Interviewer: This site mixes greasy helix faces, clustered arginines and an exposed strand. How does a binder cover the hydrocarbon while satisfying the charges and backbone? The target is a winged helix DNA-binding protein from Novosphingobium.

Its sequence: MRSAPPRRDSVGRRAGLTIVGAPSAPAVPAFAAPAAPALDEATIARHTVAAREFYAARRRRHKHLPADLFGEPTWDILLDLYVAGRENRRVPTTSACIGAHVPPTTALRWLRILEARGLVEREDDGRDGRRTFVHLSPAGLAAMDATLALMCQRMEDIADKILTPTAED

The starting 63-residue minibinder: SDEDEEEFASAIARLVEGGDQEALDEIVRVLRRIAKKSPEEAIEFLYLFMDGIMDHGVDIEVQ

Backbone model:
């Protein structure tokens, strides 16, 4: 069975979306985030809903496809910490690792990378230091808000285009 | 439905692995079919789509 793809793009009738580039190496969500101005509560709520829904969508995808095809534990960690921070919940380091859905040593390595990059901060519980907690740094929070704003806007643009009835349906 | 979700996830996998425009067109057709029945469900599927393309760096353009 041959599987050579057609040479020309399969343009026919476009469905309102076009691929502008070939898939590339996985990207950590692109962000250029310097500290952003304080956001109003409505925007924070919108971003928190989006973060929760993106986290859920990643779990839903794994029902059908092997997780190792799509895994990016840093994004899962960042989404989980974003929601927790916006809901004023402290997250033990062990809970953040569970939320990454990879082996704990792998999750801890990614947490250390995120901390070294200034996106995540650790704190101890103030007693004997046996338990630690983790949260987004101010820079990490700003980066997540900037990323979620772009993602929310892109989703609105796509929804407006493809969920509005057309004669070509 | 579980069938729609499986079809949709499979199309996303093909898109992110090979950049297949036909897979993208299928994703849009499924989203539109779902939206006719349940706009709320279509938004849920849109989150699944966005997660897939962002996770693998697929760039798309709204026409």
């Amino acid at each position: 069975m041959r599987s050579a793809p057609p040479r020309r793009d399969s343009v026919g009738r476009r469905a309102g979306l076009t691929i502008v580039g070939a898939p590339s190496a996985p990207a950590v969500p692109a962000f250029a985030a310097p500290a952003a101005p304080a956001l109003d509560e409505a925007t924070i709520a919108r971003h928190t809903v989006a973060a929760r829904e993106f986290y859920a969508a990643r779990r839903r995808r794994h029902k059908h496809l092997p997780a190792d095809l799509f895994g990016e534990p840093t994004w899962d960690i960042l989404l989980d910490l974003y929601v927790a921070g916006r809901e004023n919940r402290r997250v033990p380091t062990t809970s953040a690792c569970i939320g990454a859905h990879v082996p704990p040593t792998t999750a801890l390595r990614w947490l250390r990378i995120l901390e070294a990059r200034g996106l995540v901060e650790r704190e101890d519980d103030g007693r004997d230091g046996r338990r630690t907690f983790v949260h987004l740094s101010p820079a990490g929070l700003a980066a997540m808000d900037a990323t979620l704003a772009l993602m929310c806007q892109r989703m609105e643009d796509i929804a407006d285009k493809i969920l509005t009835p057309t004669a070509e349906d | 439905s579980d069938e729609d979700e499986e079809e949709f996830a499979s199309a996303i996998a093909r898109l992110v692995e090979g950049g297949d425009q036909e897979a993208l067109d299928e994703i849009v057709r499924v989203l539109r079919r779902i939206a006719k029945k349940s706009p709320e469900e279509a938004i849920e599927f849109l989150y699944l789509f966005m997660d897939g393309i962002m996770d693998h760096g697929v760039d798309i353009e709204v026409q």

Designer: All structures and binding effects here are computed estimates that await experimental confirmation. Each candidate is compared with the parent, the best binder so far.

Interviewer: Binder E17 and G19 graze target L69 and I19, respectively. Can you tell me whether E17->D with G19->D improves or worsens predicted binding?

Designer: Neither; it looks neutral, so the parent stays. D19 settles against target I19, while D17 has no lasting contact and binder H56 loses a hydrogen bond. These may offset.

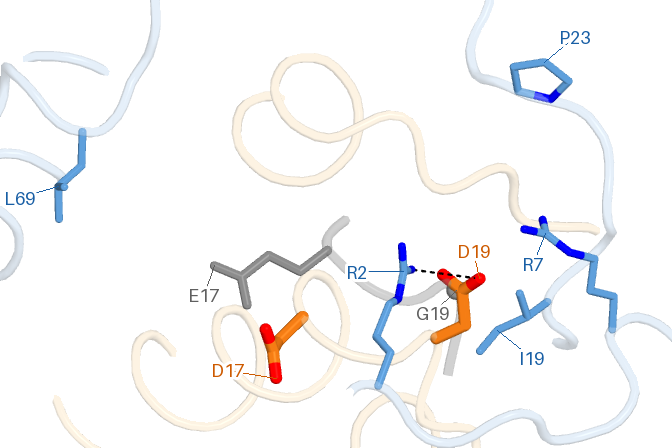
E17->D and G19->D with target I19 and L69; close-ups show old side chains gray, new ones orange and target residues blue. Here and below, any dashes link polar atoms that lie close in one sampled model; the description keeps to bonds found in a majority of the models.

Interviewer: Binder V28 touches target A15, L17 and I162; I60 and E61 lie along target residues 17 to 20. Label V28->Y, I60->V and E61->K together as a predicted gain, loss or neutral.

Designer: Loss. Y28 only skims the target, and V60 and K61 disengage. Strand pairing apparently suffers, though no single mutation can be blamed.

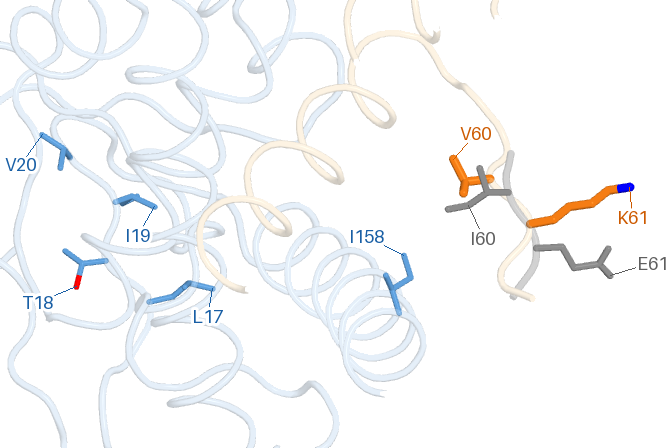
I60->V and E61->K with target L17 through V20.

Interviewer: Binder L31 touches target I162, H56 hydrogen-bonds to target L69's backbone, and V62 rests among target L17, D157, I158 and K161. Do L31->M, H56->Y and V62->T reduce predicted binding?

Designer: Yes, sharply, and no reliable pose emerges. Threonine's hydroxyl may suit V62's partly greasy niche poorly, but any of the three could be responsible.

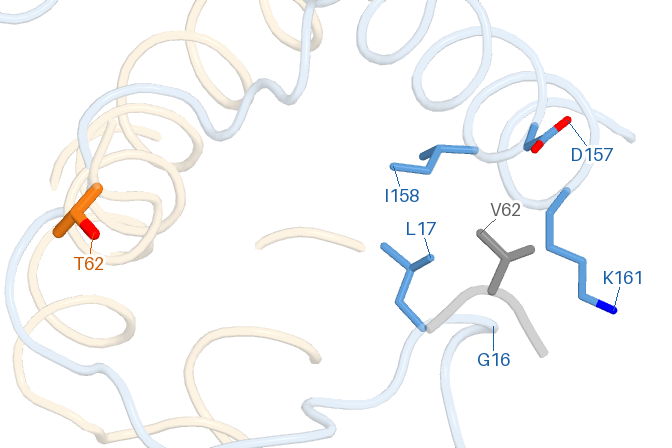
V62->T overlaid on the parent's pose, near target L17, I158 and K161.

Interviewer: Binder L24 and F49 both touch target L17, and E61 pairs with target T18's backbone. Do L24->M, F49->E and E61->F improve or worsen modelled binding?

Designer: They worsen it, and the pose changes. M24 disengages, E49 grazes target R61, and F61 meets target I158. Putting charge beside L17 plausibly contributes.

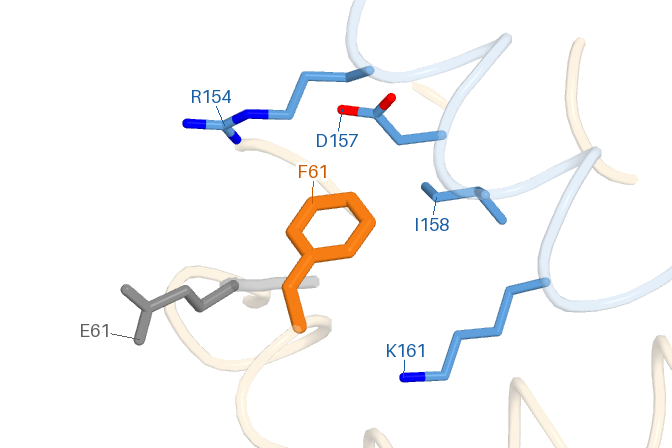
E61->F near target I158, with the parent overlaid on the candidate's pose.

Interviewer: Binder L15, in the first helix, rests against target I19. How would you label L15->E?

Designer: A large predicted loss, with no dependable pose. This mutation comes alone, and the likely cost is forcing a carboxylate, which needs water or polar partners, against hydrocarbon.

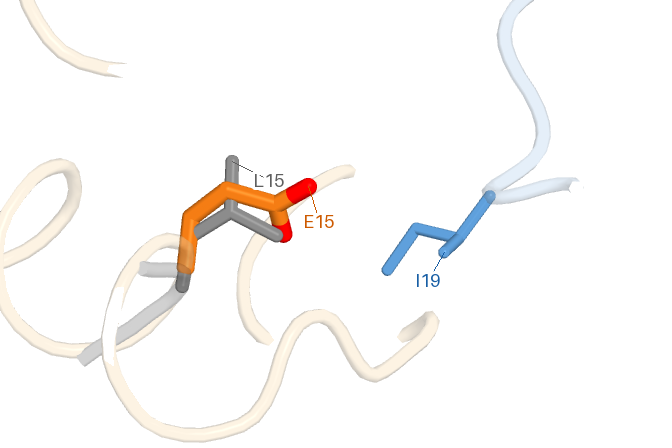
L15->E overlaid on the parent's pose, beside target I19.

Interviewer: Binder A13 touches target L65, and L46 touches target M155 and A159. Does A13->L with L46->I reduce binding?

Designer: No, predicted binding increases, and both enter the parent. L13 brushes target L69 and F70, while I46 adds target I158 and I162. Broader hydrophobic coverage may outweigh some lost hydrogen bonds, though the credit is shared.

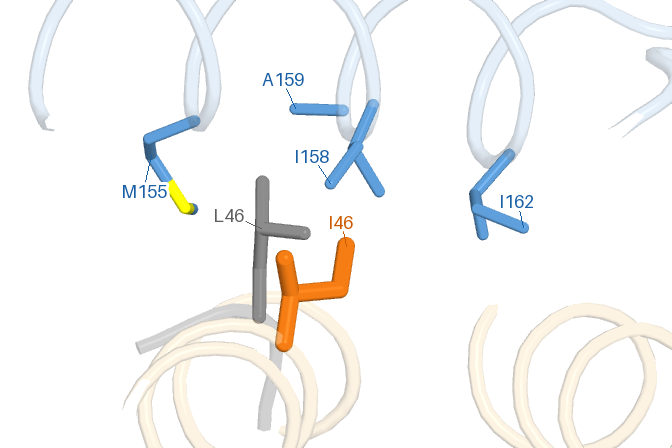
L46->I with target M155, I158, A159 and I162.

Interviewer: Binder D59 pairs with target V20's backbone, and I60 lies against target L17 and I19. Do D59->I and I60->H improve or worsen things?

Designer: They greatly worsen predicted binding, leaving the pose uncertain. Polar histidine may fit badly between aliphatic side chains, or isoleucine may distort the loop entering the binder's strand.

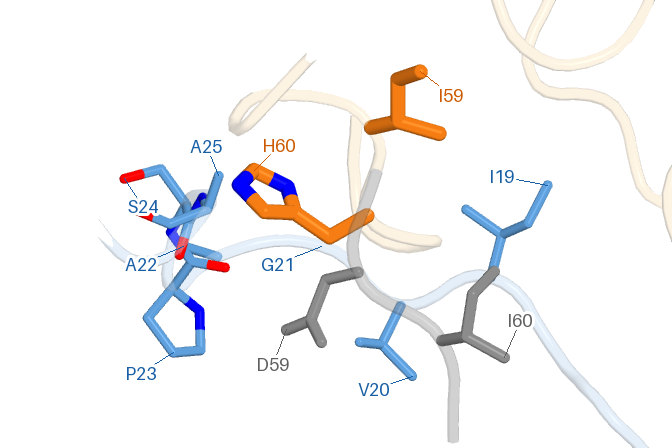
D59->I and I60->H overlaid on the parent's pose, near target I19 and V20.

Interviewer: Binder G19 grazes target I19, R32 contacts target K161 and I162, and E44 forms a salt bridge with target R60. Label G19->R, R32->K and E44->R.

Designer: A predicted gain, and all three carry forward. R19 still only grazes, K32 retains target I162, and R44 faces a like charge in target R60. These contacts don't explain the improvement.

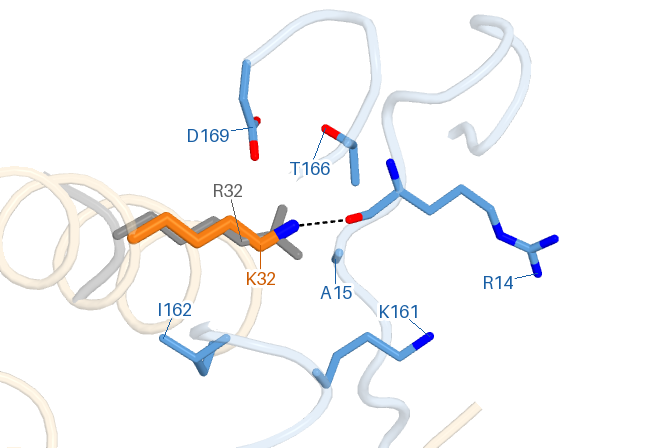
R32->K with target K161, I162 and D169.

Interviewer: Binder D55 touches target F70 near acidic E72, and I60 now sits loosely along the target strand. Does D55->E with I60->V reduce binding?

Designer: No, predicted binding holds, and the parent stays. E55 forms salt bridges with target R58 and R61, and V60 touches target L17. Exposed salt bridges may barely repay the cost of shedding water.

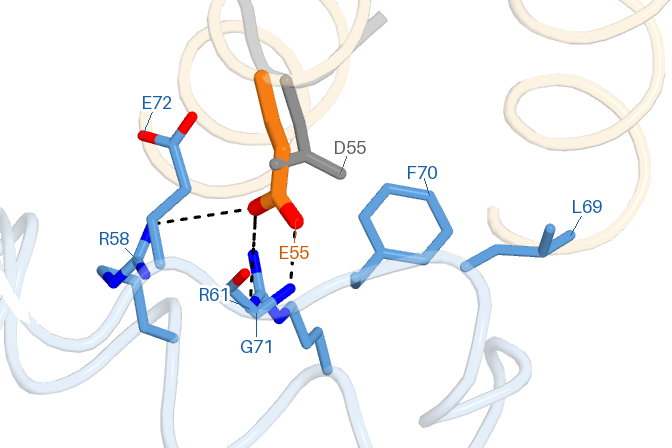
D55->E with target R58, R61, F70 and G71.

Interviewer: Binder A35 skims target I162 and L163, while D51 forms salt bridges with target R58 and R61. Do A35->R and D51->E improve or worsen binding?

Designer: They worsen it in the model. R35 pairs with target D169, and E51 trades target R61 for a hydrogen bond to W75. Binder K32 and I46 both leave target I162, which may be the cost.

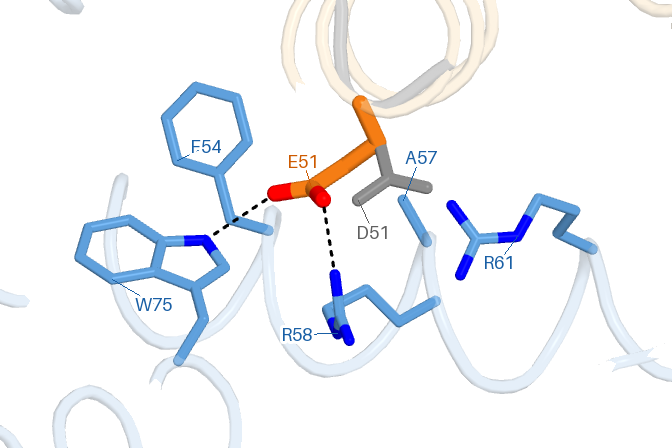
D51->E with target F54, R58, R61 and W75.

Interviewer: Binder G52, in the third helix, has no lasting target contact. What label does G52->S get?

Designer: Gain, as predicted, so it joins the parent. S52 meets target F70, as do binder I12 and V16, although two salt bridges disappear. Serine probably fills a small gap, and may steady the helix relative to glycine.

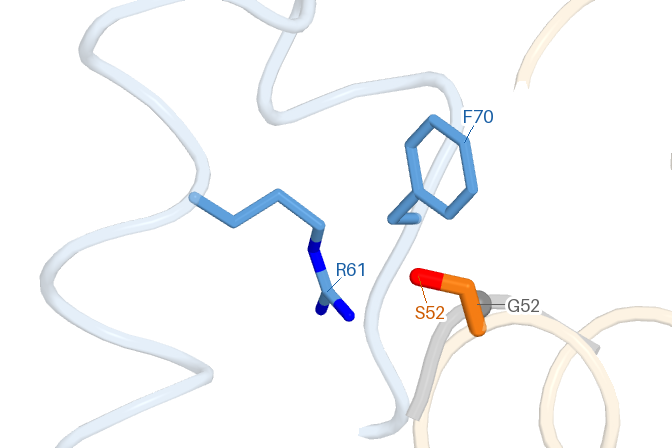
G52->S with target R61 and F70.

Interviewer: Binder K36 makes no regular contact, and D59 touches target V20 and pairs with its backbone. Do K36->G and D59->S reduce binding?

Designer: No, modelled binding holds, and neither is kept. G36 stays unengaged and S59 preserves the backbone pairing, which presumably doesn't need aspartate.

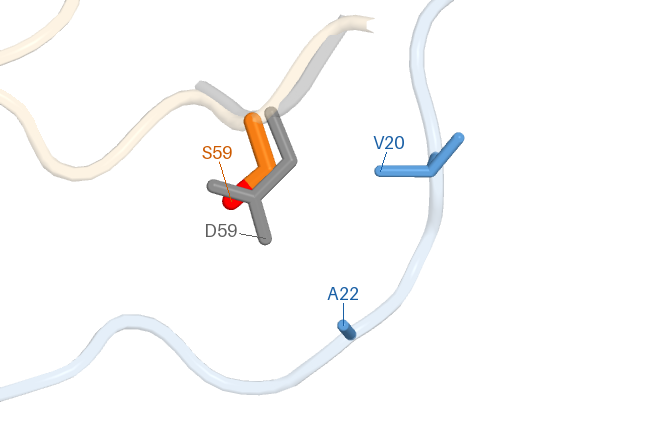
D59->S with target V20 and A22.

Interviewer: Binder E6 brushes target H64, and I43 touches target M155 and L163. Is E6->D with I43->V better or worse?

Designer: Neither; the prediction looks neutral, so the parent stands. D6 disengages and V43 keeps only target M155, suggesting that the dropped contacts contribute little.

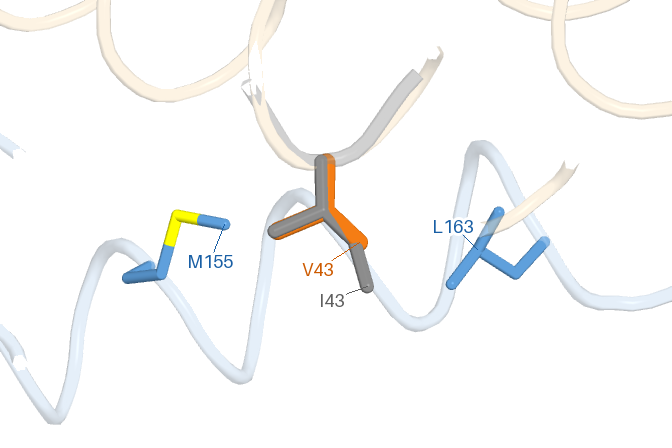
I43->V with target M155 and L163.

Interviewer: Binder A9 touches target H64 and L65; Y47 spans target A50, E53, F54 and M155. Label A9->N with Y47->I.

Designer: A predicted loss. N9 keeps only target L65, and I47 only target E53 and F54. Binder I43 and I46 also leave target M155. The broad ring may organize this patch, but asparagine could share the blame.

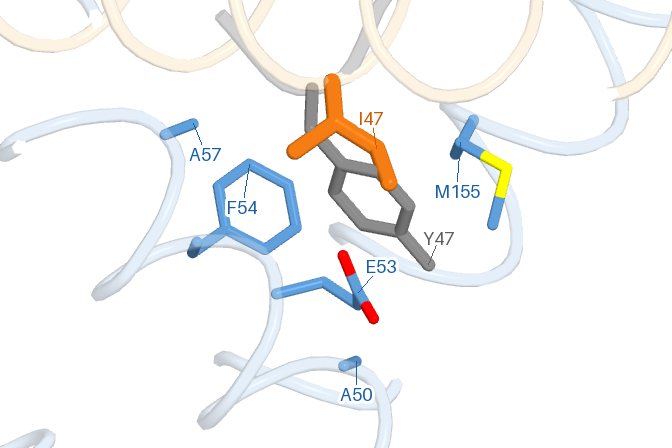
Y47->I with target A50, E53, F54 and M155.

Interviewer: Binder R19, in a loop, lies against target P23. Does R19->L reduce binding?

Designer: No, computed binding holds, and arginine stays. L19 merely skims target I19 and A22, so this position seems to have little need for charge.

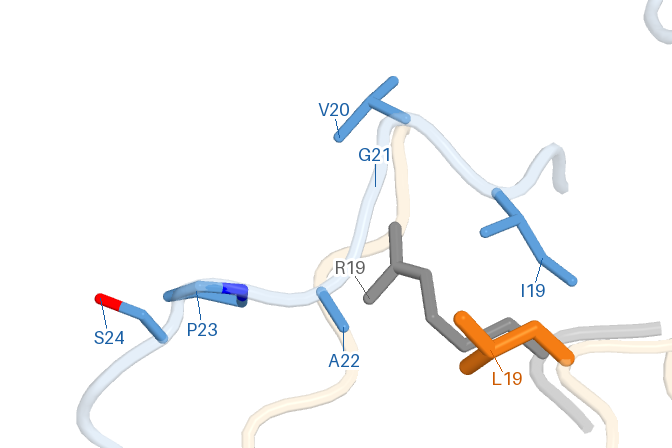
R19->L with target I19, A22 and P23.

Interviewer: Binder I12 touches target F70, V28 touches target A15, L17 and I162, and I46 covers target M155 and its neighbors. Do I12->L, V28->F and I46->A improve or worsen binding?

Designer: Neither, by prediction, and the parent remains. L12 shifts to target L65, A46 largely withdraws, and F28 reaches target I158 and K161. The ring may cover what alanine vacates.

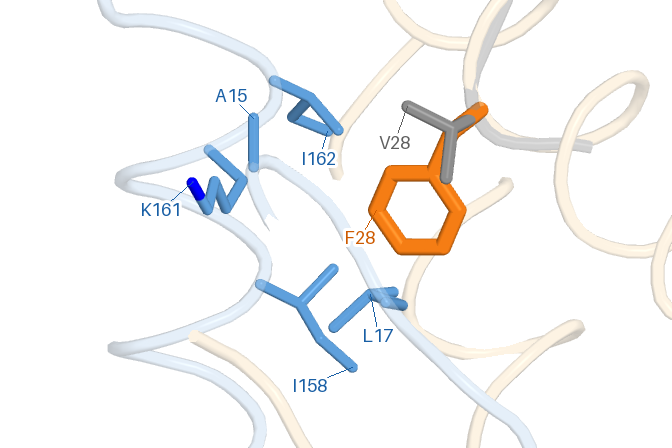
V28->F with target L17, I158, K161 and I162.

Interviewer: Binder A35 lightly contacts target I162 and L163. Label A35->R alone.

Designer: A predicted loss. R35 bonds to target I162's backbone and pairs with D169, but binder V28 and K32 lose their hold on I162. Both R35 candidates shed packing there, which the polar gains apparently cannot repay. The earlier loss therefore needn't implicate D51->E.

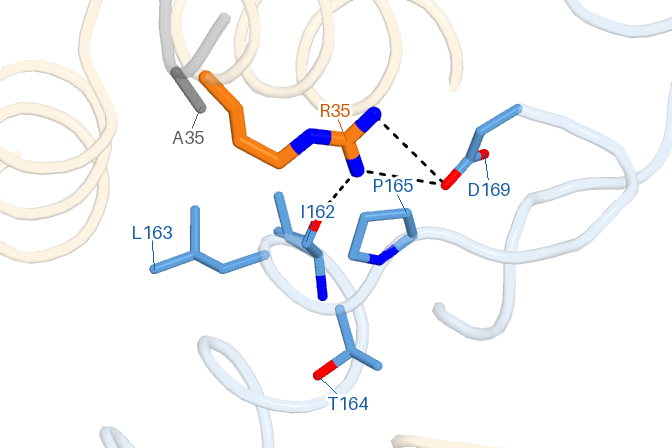
A35->R with target I162, L163 and D169.

Interviewer: Which design is best overall?

Designer: The one carrying A13->L, G19->R, R32->K, E44->R, L46->I and G52->S. Its predicted binding is far better than the start's, with a confidently modelled interface.

Its sequence: SDEDEEEFASAILRLVEGRDQEALDEIVRVLKRIAKKSPEEAIRFIYLFMDSIMDHGVDIEVQ

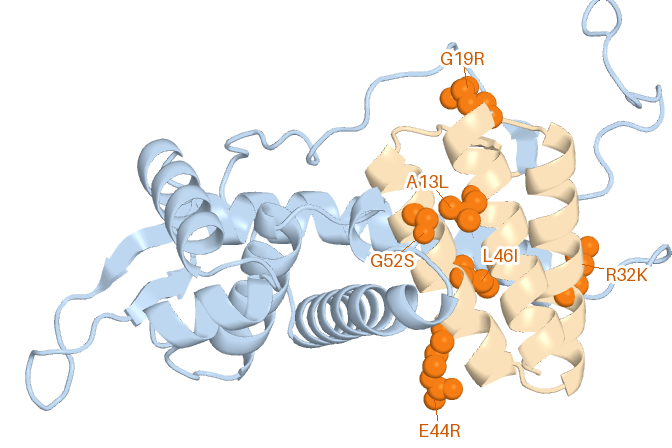
The final complex, target pale blue and binder pale orange, with side chains that differ from the start as orange spheres.

Interviewer: What does this target want from a binder?

Designer: The predictions favor broad hydrophobic coverage. Binder L15, L24, F49 and I60 cover target L17 and I19. Binder V28, L31, I46 and M50 supply nonpolar bulk against the helix bearing target M155 through I162, and aromatic Y47 spans target F54 and M155. Around target F70, they favor aliphatic binder residues at 12, 13 and 16, with serine over glycine at 52.

The best model also pairs acidic binder D51 with target R58 and R61, and the backbone of binder residues 59 to 63 with the target strand. Binder positions 19 and 59 tolerate some variation.

The predictions argue against glutamate at binder position 15 and arginine at 35. Less certainly, since those mutations come in groups, they discourage charge at 49, polar side chains at 60 and 62, and removing the ring at 47. Above all, avoid trading hydrophobic packing for an exposed salt bridge.